# Substitutions in a minibinder against a DUF1579 protein

The target is a DUF1579 domain-containing protein from Bacteroidota, or possibly one domain of it.

Target sequence: MKRLLLMTCVSFMATLNLFAQNEGLKKIDFFIGEWELTTKASRPDGSVMMGKARTKAYYILDQSAIQDDFFALDANDKIVFRGTSIRSFNRQSGKYQIVWVMPGMTGITDISGVMSNGKLVTTGKGYDGNGEFLERFEYYNIEPNSYSFKMDRSYDGGKTWLVNFSSFEAKKVK

Starting binder sequence: NEFIEIIERLEEEVSNDDSLDRLVKAWLRFRLGIIYSAAYYAGGDDDEAVKFLLKEFLEEYASLRRQSRSR

Computed backbone of the complex, before any changes:
């Protein structure tokens, strides 16, 4: 009787935890799939640098997280570099916690976000080859086969911001 | 990796360039971070994509320095 009750309690607790994480992740499951990105970066003079990328996002760890693989492409669709994010839902904070990593980083990006008015809005701190930065961005116009992204970044602790520093339009690949 | 050494030297040069305003520095640092990741992913010193990105960066850096100095 004691062994059966203990195993039942452990099984119930594990099921509740997985269910709670899945409910949070479902709200951002628009990422799931394969996407073509048309990217833009704003130069200091206001002109735009155009680029291409591809992403693949999928559930990992028994639907406990979403992994999103990023492939930067050149004009000939050759992969120039790759990166990966892992997206999770923190039940204690009620926020999404997201990390980003790419080759040559000395750390990982630490990002948190919420769903607000049909948008995923995030803020974070990260590190690239030049050191620490702050970012704030959103995923918006979320549709079954498209979404938009825009980002601001600060390299001086939030005193000044590169507004619309990077953006992209995502289209789902069948 | 010679690209990594070049990029690290450029990072220091940009950081110490008093002719650049803060936003221009942040943009150039962003560009160098991308090139750094590409160089690391390539793993070698003759990758054509990394060479192109470095050439593009150097041209842009020179242009932005001229724009900053003309102010």
């Amino acid at each position: 009787m004691k062994r059966l009750l203990l195993m039942t309690c452990v099984s119930f607790m594990a099921t509740l935890n997985l269910f709670a994480q899945n409910e949070g992740l479902k709200k951002i499951d628009f990422f799931i799939g394969e996407w073509e990105l048309t990217t833009k970066a704003s130069r200091p003079d206001g002109s735009v640098m155009m680029g291409k990328a591809r992403t693949k996002a999928y559930y990992i760890l028994d639907q406990s997280a979403i992994q999103d693989d990023f492939f930067a492409l050149d004009a000939n669709d050759k992969i120039v570099f790759r990166g990966t994010s892992i997206r999770s839902f923190n039940r204690q904070s009620g926020k999404y916690q997201i990390v980003w990593v790419m080759p040559g980083m000395t750390g990982i990006t630490d990002i948190s976000g919420v769903m607000s008015n049909g948008k995923l809005v995030t803020t974070g701190k990260g590190y690239d080859g030049n050191g620490e930065f702050l970012e704030r961005f959103e995923y918006y116009n979320i549709e079954p086969n498209s979404y938009s992204f825009k980002m601001d970044r600060s390299y001086d602790g939030g005193k000044t911001w590169l507004v619309n520093f990077s953006s992209f339009e995502a289209k789902k690949v069948k | 990796n010679e690209f990594i050494e070049i990029i690290e030297r450029l990072e220091e040069e940009v950081s110490n360039d008093d002719s650049l305003d803060r936003l221009v520095k942040a943009w150039l640092r962003f560009r160098l971070g991308i090139i750094y990741s590409a160089a690391y992913y390539a793993g070698g010193d003759d990758d054509e994509a990394v060479k192109f990105l470095l050439k593009e960066f150097l041209e842009e850096y020179a242009s932005l320095r001229r724009q900053s100095r003309s102010r």

Every structure and outcome here is a computational prediction, and none comes from a binding experiment.

## 1. Leu64Phe

Problem: The starting design has no reliable modelled pose, so no target partner can be assigned to Leu64 in its third helix. What does Leu64Phe do?

Solution: The mutant scores far above the start and becomes the running best. Phe64 rests against target Asp45, and its broad ring may give the helix a foothold on that loop.

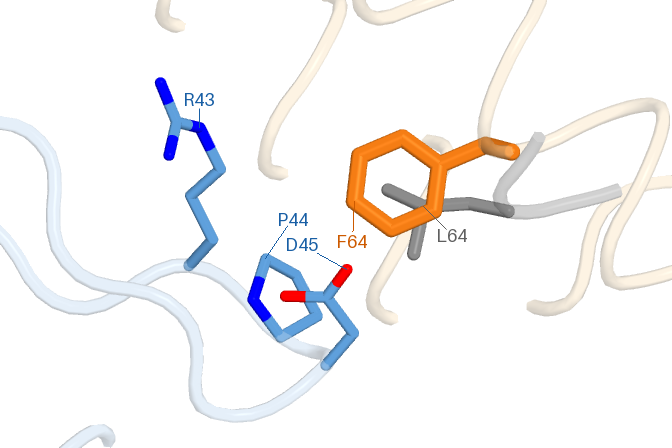
Leu64Phe beside target Arg43, Pro44 and Asp45, with the old side chain gray, the new one orange and target residues blue. These views use one predicted model apiece and draw its polar contacts as dashes; the text counts only contacts that most of the models share.

## 2. Tyr40Phe

Problem: Tyr40, in the binder's second helix, lies against target Pro103 and Gly104. Does removing its hydroxyl with Tyr40Phe matter?

Solution: The substitution is predicted to be neutral and is not kept. Phe40 meets the same residues, suggesting that the ring supplies the contact.

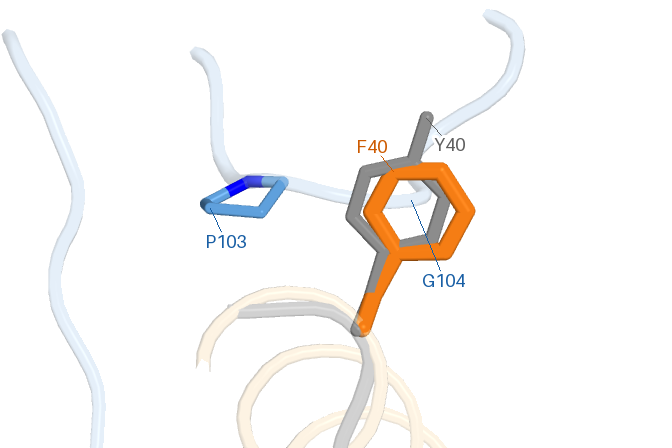
Tyr40Phe with target Pro103 and Gly104.

## 3. Phe30Tyr and Glu60Asn

Problem: Binder Phe30, in the second helix, touches target Phe165, while Glu60, in the third, forms a salt bridge with target Arg43. How do Phe30Tyr and Glu60Asn fare together?

Solution: The mutant ranks about level with the running best, which stays. Tyr30 still meets Phe165, and Asn60 hydrogen-bonds to Arg43. A neutral polar partner may be enough for that arginine, although the pairing could hide offsetting effects.

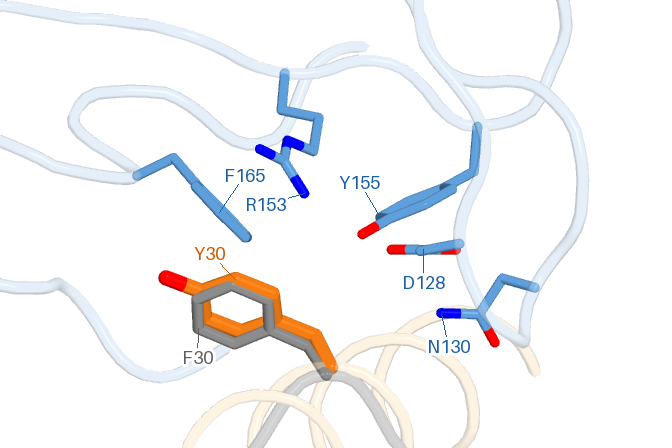
Phe30Tyr among target Asp128, Asn130, Arg153, Tyr155 and Phe165.

## 4. Tyr36Lys and Ser37Ala

Problem: On the binder's second helix, Tyr36 covers target Gly104 and Met105, and Ser37 hydrogen-bonds to the backbone of target Pro103. What follows from Tyr36Lys with Ser37Ala?

Solution: The pair is computed to be neutral and is set aside. Lys36 finds no lasting partner, while Ala37 sits against target Phe81. Binder Tyr41 gains contact with target Val80 and Phe81, which may make up for the losses.

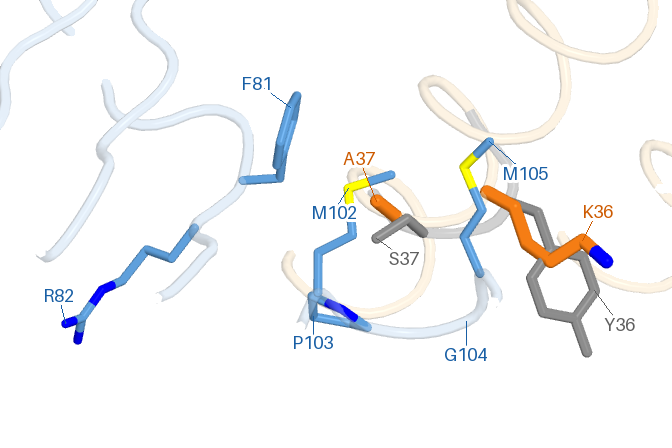
Tyr36Lys and Ser37Ala near target Phe81, Arg82, Met102, Pro103, Gly104 and Met105.

## 5. Tyr36Val

Problem: Tyr36Val replaces the binder ring over target Gly104 and Met105 with a short, branched side chain. How does the mutant compare?

Solution: It scores about the same, leaving the running best in place. Val36 only grazes Gly104, so the tyrosine's packing appears to contribute little.

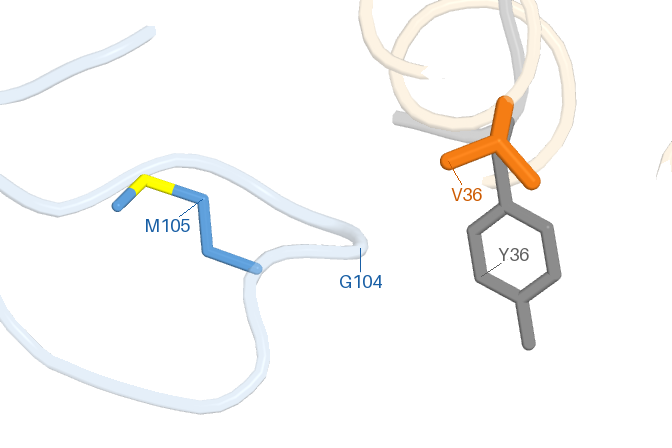
Tyr36Val with target Gly104 and Met105.

## 6. Arg31Lys

Problem: Arg31, in the binder's second helix, leans on target Met49. What happens when Arg31Lys swaps one positive side chain for another?

Solution: The substitution is predicted to be strongly deleterious and is dropped. The mutant has no dependable pose to inspect. Charge alone seems insufficient, and arginine's greater reach or flat guanidinium group may be what suits the methionine.

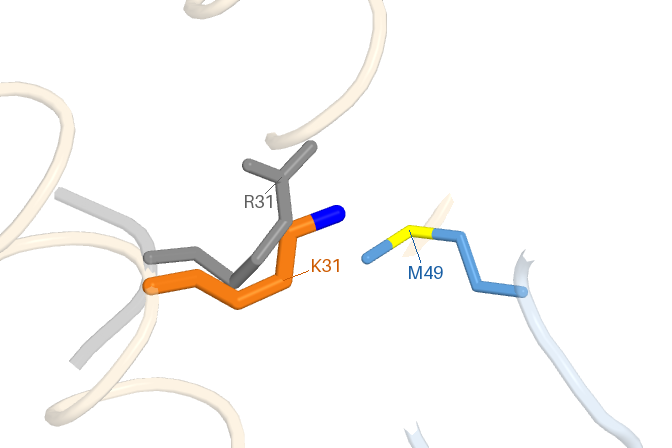
Arg31Lys with target Met49.

## 7. Leu23Ile

Problem: Leu23, in the binder's second helix, touches target Leu162. What is the effect of moving its branch point with Leu23Ile?

Solution: The mutant ranks worse and is discarded. Ile23 reaches both Leu162 and Pro44 of the target, but binder Ala26 and Arg29 lose their earlier hydrogen bonds to target Asn130, with Arg29 forming a backbone bond instead. Branching close to the backbone may shift the helix at a cost that outweighs the added packing.

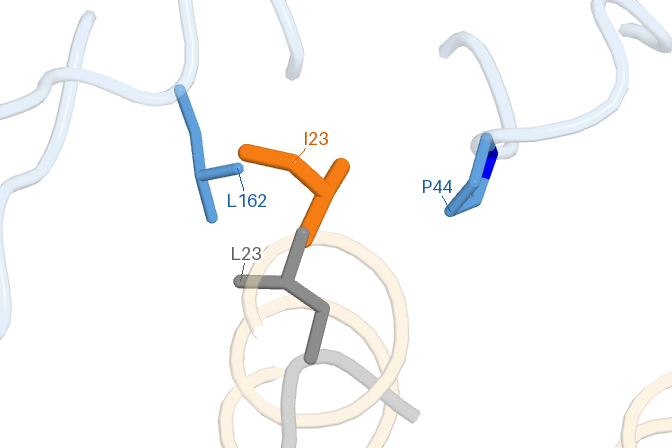
Leu23Ile with target Pro44 and Leu162.

## 8. Tyr40Trp

Problem: Tyr40Trp enlarges the binder ring that lies on target Pro103 and Gly104. Does ring size matter here?

Solution: The predicted effect is neutral, and Tyr40 stays. Trp40 touches the same residues, so the extra surface apparently finds little more to cover.

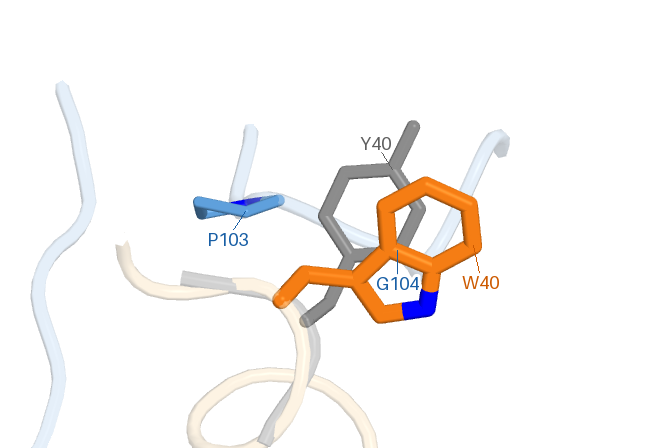
Tyr40Trp with target Pro103 and Gly104.

## 9. Ala26Met and Glu60Lys

Problem: Ala26, in the binder's second helix, makes a backbone hydrogen bond to target Asn130, and Glu60 pairs with target Arg43. What comes of combining Ala26Met and Glu60Lys?

Solution: The mutant scores far below the running best and is rejected. It can no longer be placed on the target with confidence. Lys60 could repel Arg43, or the long Met26 could fit poorly, and this mutant cannot separate the two possibilities.

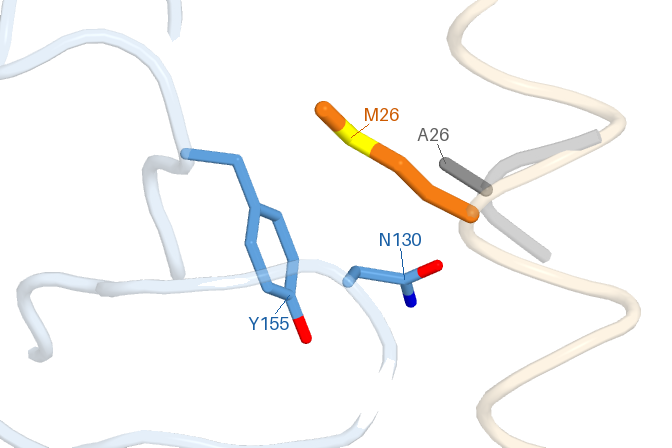
Ala26Met with target Asn130 and Tyr155.

## 10. Ala26Ile and Arg29Lys

Problem: Binder Ala26 bonds to target Asn130 through its backbone, and Arg29, a helical turn away, both hydrogen-bonds to and rests on that asparagine. How do Ala26Ile and Arg29Lys perform?

Solution: The pair is computed to be favorable, and both substitutions enter the running best. Ile26 keeps the backbone bond and adds packing against target Asn130 and Tyr155. Lys29 stays against Asn130 and hydrogen-bonds to the backbone of target Gly129. Elsewhere, binder Val24 and Phe64 gain contact with target Pro44, while Tyr36 leaves target Met105. Fuller packing plausibly helps, but neither substitution can be credited alone.

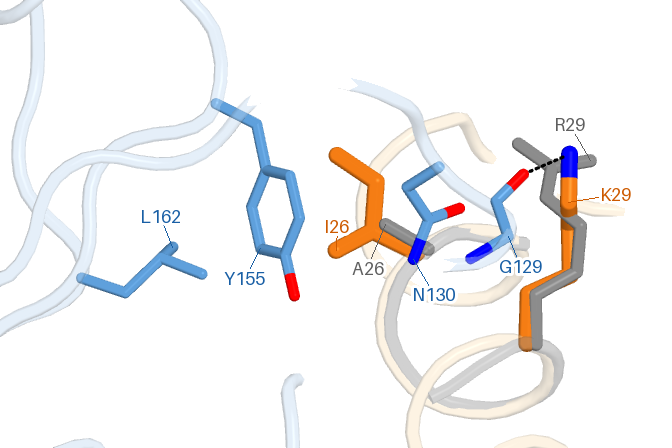
Ala26Ile and Arg29Lys with target Gly129, Asn130, Tyr155 and Leu162.

## 11. Tyr36Arg

Problem: Binder Tyr36 now touches only target Gly104. What does the long, positive side chain of Tyr36Arg do there?

Solution: The substitution is predicted to be beneficial and joins the running best. Arg36 also lies on Gly104, with no new partner, so the contacts do not explain the gain. Lysine, tried alongside Ser37Ala in an earlier background, brought no such benefit, which cautions against crediting charge alone.

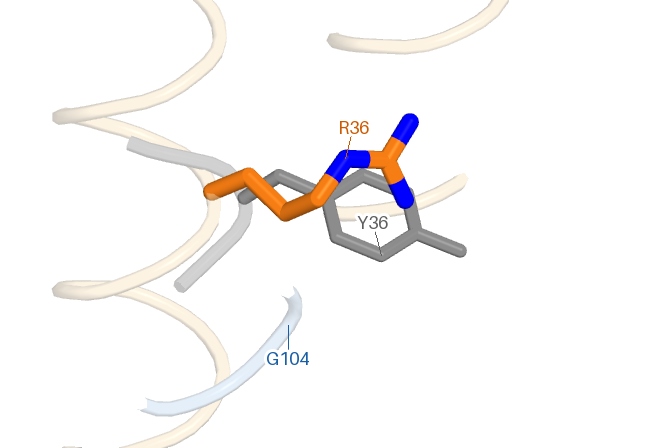
Tyr36Arg with target Gly104.

## 12. Leu23Glu

Problem: In the running best, binder Leu23 only brushes target Pro44 and Leu162. How does introducing an acid with Leu23Glu affect the design?

Solution: The mutant ranks about the same and is not carried forward. Glu23 lies against Leu162, and binder Arg22 gains a salt bridge with target Asp156. The position appears not to need a hydrophobic residue. Like leucine, and unlike isoleucine, glutamate is unbranched next to the backbone, which may suit the helix.

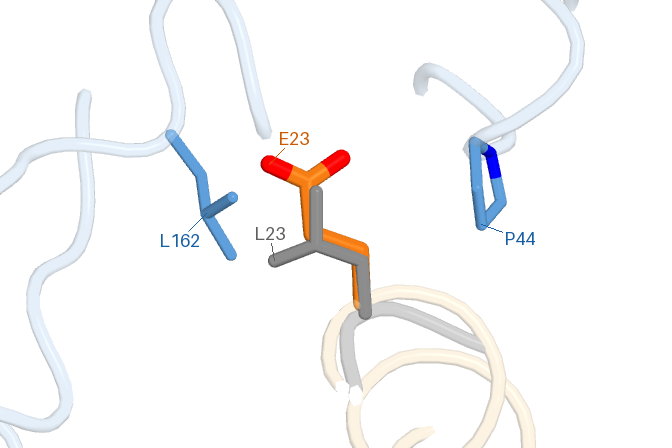
Leu23Glu with target Pro44 and Leu162.

## 13. Ile26His

Problem: Binder Ile26 nestles against target Asn130 and Tyr155 and keeps a backbone hydrogen bond to the former. What does Ile26His change?

Solution: The substitution is computed to be unfavorable, so Ile26 remains. His26 retains the same partners and the backbone bond, leaving the decline unexplained by contacts. A flat, polar ring may fit this spot less well than a compact aliphatic group.

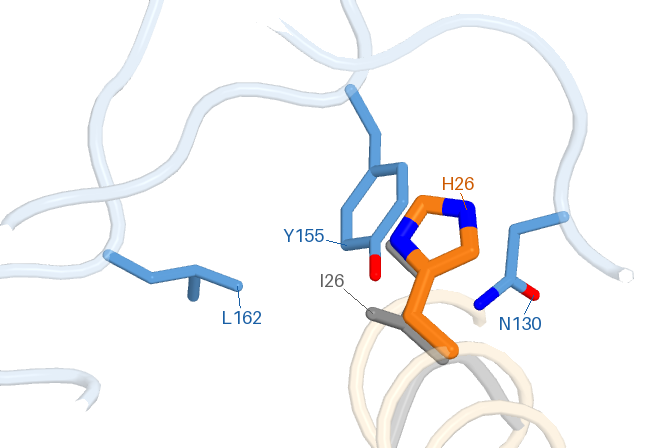
Ile26His with target Asn130, Tyr155 and Leu162.

## 14. Asp46Glu

Problem: Asp46 sits in a binder loop and has no persistent contact with the target. Does lengthening it with Asp46Glu make a difference?

Solution: The mutant scores level with the running best and is not adopted. Glu46 also stays clear of the target. Neighboring binder Asp47 loses its salt bridge with target Lys78, suggesting that this bridge counts for little.

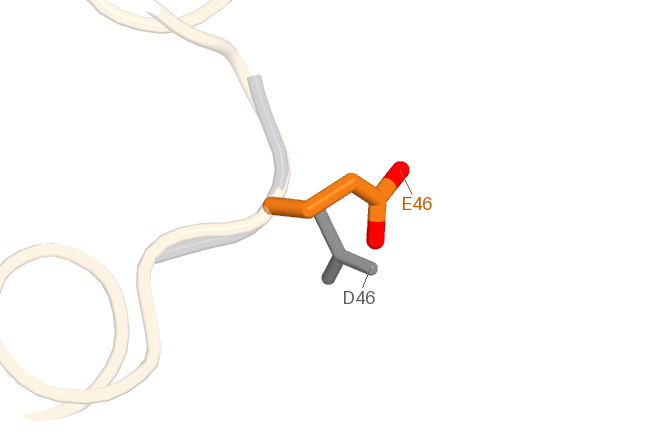
Asp46Glu, with no target residue near enough to be drawn.

## 15. Tyr40His

Problem: Tyr40His puts a smaller, more polar binder ring over target Pro103 and Gly104. How does it rank?

Solution: It ranks neither better nor worse, and the running best is unchanged. His40 keeps both contacts. With phenylalanine and tryptophan also tolerated, this loop seems to accept a flat ring of almost any kind.

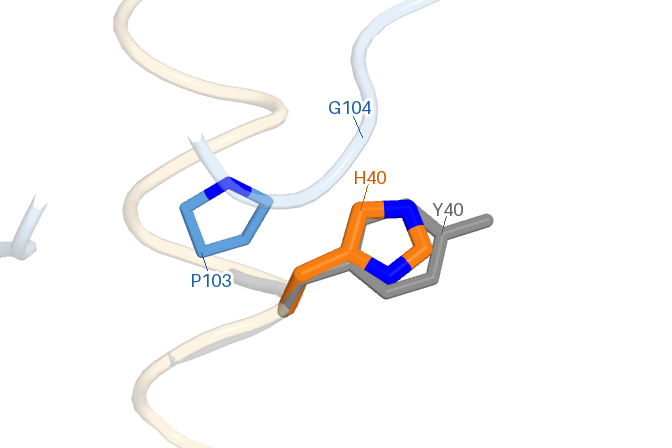
Tyr40His with target Pro103 and Gly104.

## 16. Ala38Val

Problem: Ala38, in the binder's second helix, makes only glancing contact with target Val80 and Phe81. What does the added bulk of Ala38Val do?

Solution: The substitution is predicted to be deleterious and is not retained. Val38 does pack against both residues, while binder Asp47 loses its bridge to target Lys78. That loss was harmless with Asp46Glu, so crowding or valine's lower helix propensity is a likelier cause.

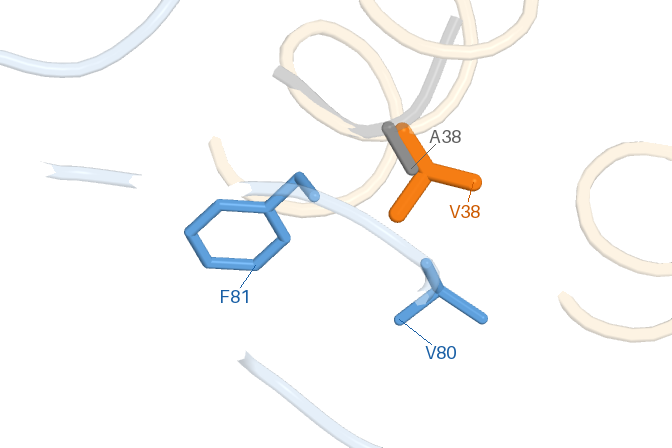
Ala38Val with target Val80 and Phe81.

## 17. Phe30Trp

Problem: Binder Phe30 rests on target Phe165. What results from extending the ring with Phe30Trp?

Solution: The change is computed to be neutral, and Phe30 stays. Trp30 reaches target Ala41 and Met49 as well as Phe165. There seems to be room for a larger ring, but filling it brings no predicted gain.

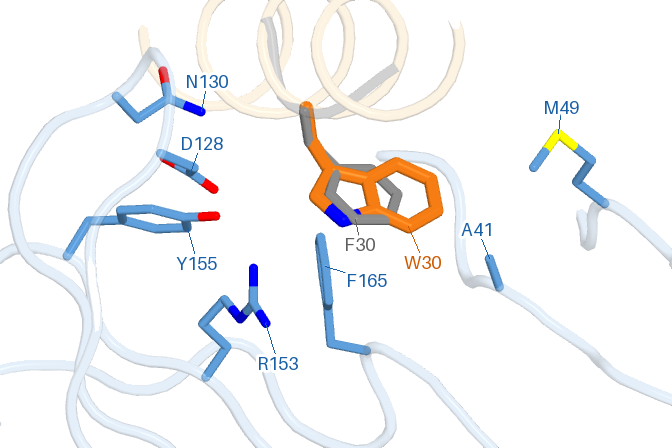
Phe30Trp among target Ala41, Met49, Asp128, Asn130, Arg153, Tyr155 and Phe165.

## 18. Phe30Tyr

Problem: Phe30Tyr, earlier paired with Glu60Asn, adds a hydroxyl to the binder ring on target Phe165. How does it fare alone?

Solution: The mutant scores about the same as the running best and is not kept. Tyr30 holds the Phe165 contact without adding a hydrogen bond, so the aromatic face is probably what serves here.

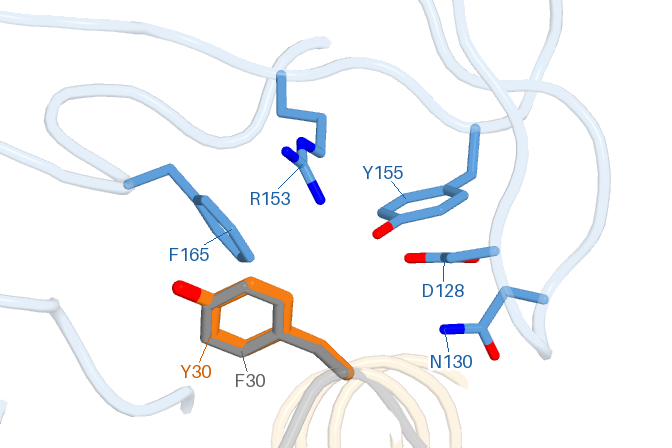
Phe30Tyr among target Asp128, Asn130, Arg153, Tyr155 and Phe165.

## What the target wants from a binder

The best design overall is the mutant from step 11, carrying Ala26Ile, Arg29Lys, Tyr36Arg and Leu64Phe. It ranks far better than the start, and its interface is predicted with confidence.

Final binder sequence: NEFIEIIERLEEEVSNDDSLDRLVKIWLKFRLGIIRSAAYYAGGDDDEAVKFLLKEFLEEYASFRRQSRSR

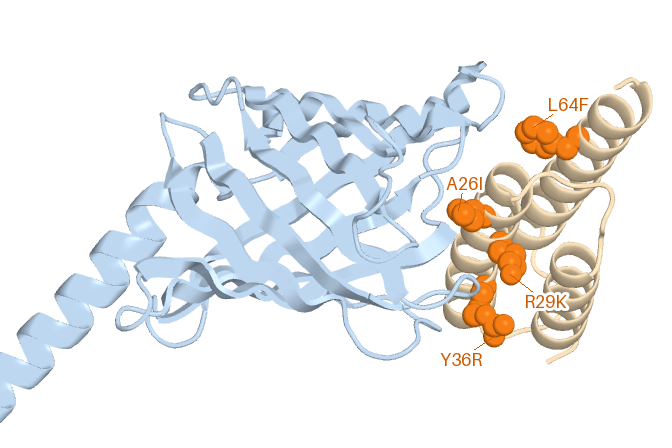
The final complex, with the target pale blue, the binder pale orange and the side chains that differ from the start as orange spheres.

The predictions favor a binder whose second helix carries most of the interface, supported by the third. Around target Arg43 to Asp45, they favor an aromatic Phe64 and an acidic or neutral polar residue at binder position 60. Arginine is preferred at binder position 31, against target Met49. Near target Asn130 and Tyr155, the favored combination is a compact, hydrophobic Ile26 with Lys29. Arg36 is favored over target Gly104, for reasons that remain unclear.

Binder positions 30 and 40 accept every aromatic ring tried, facing target Phe165 and the Pro103–Gly104 loop respectively. Binder Trp27 spans target Ala41 to Pro44 and Met49, while Ile34 and Tyr41 cover target Phe81, and Val24 meets target Pro44. These supply modelled packing but were never varied.

The predictions argue against lysine at binder position 31, histidine at 26, the combination of Met26 with Lys60, and branching next to the backbone at 23 or 38. Added contact is not enough to expect tighter binding, since both Ile23 and Val38 touch more of the target and rank worse.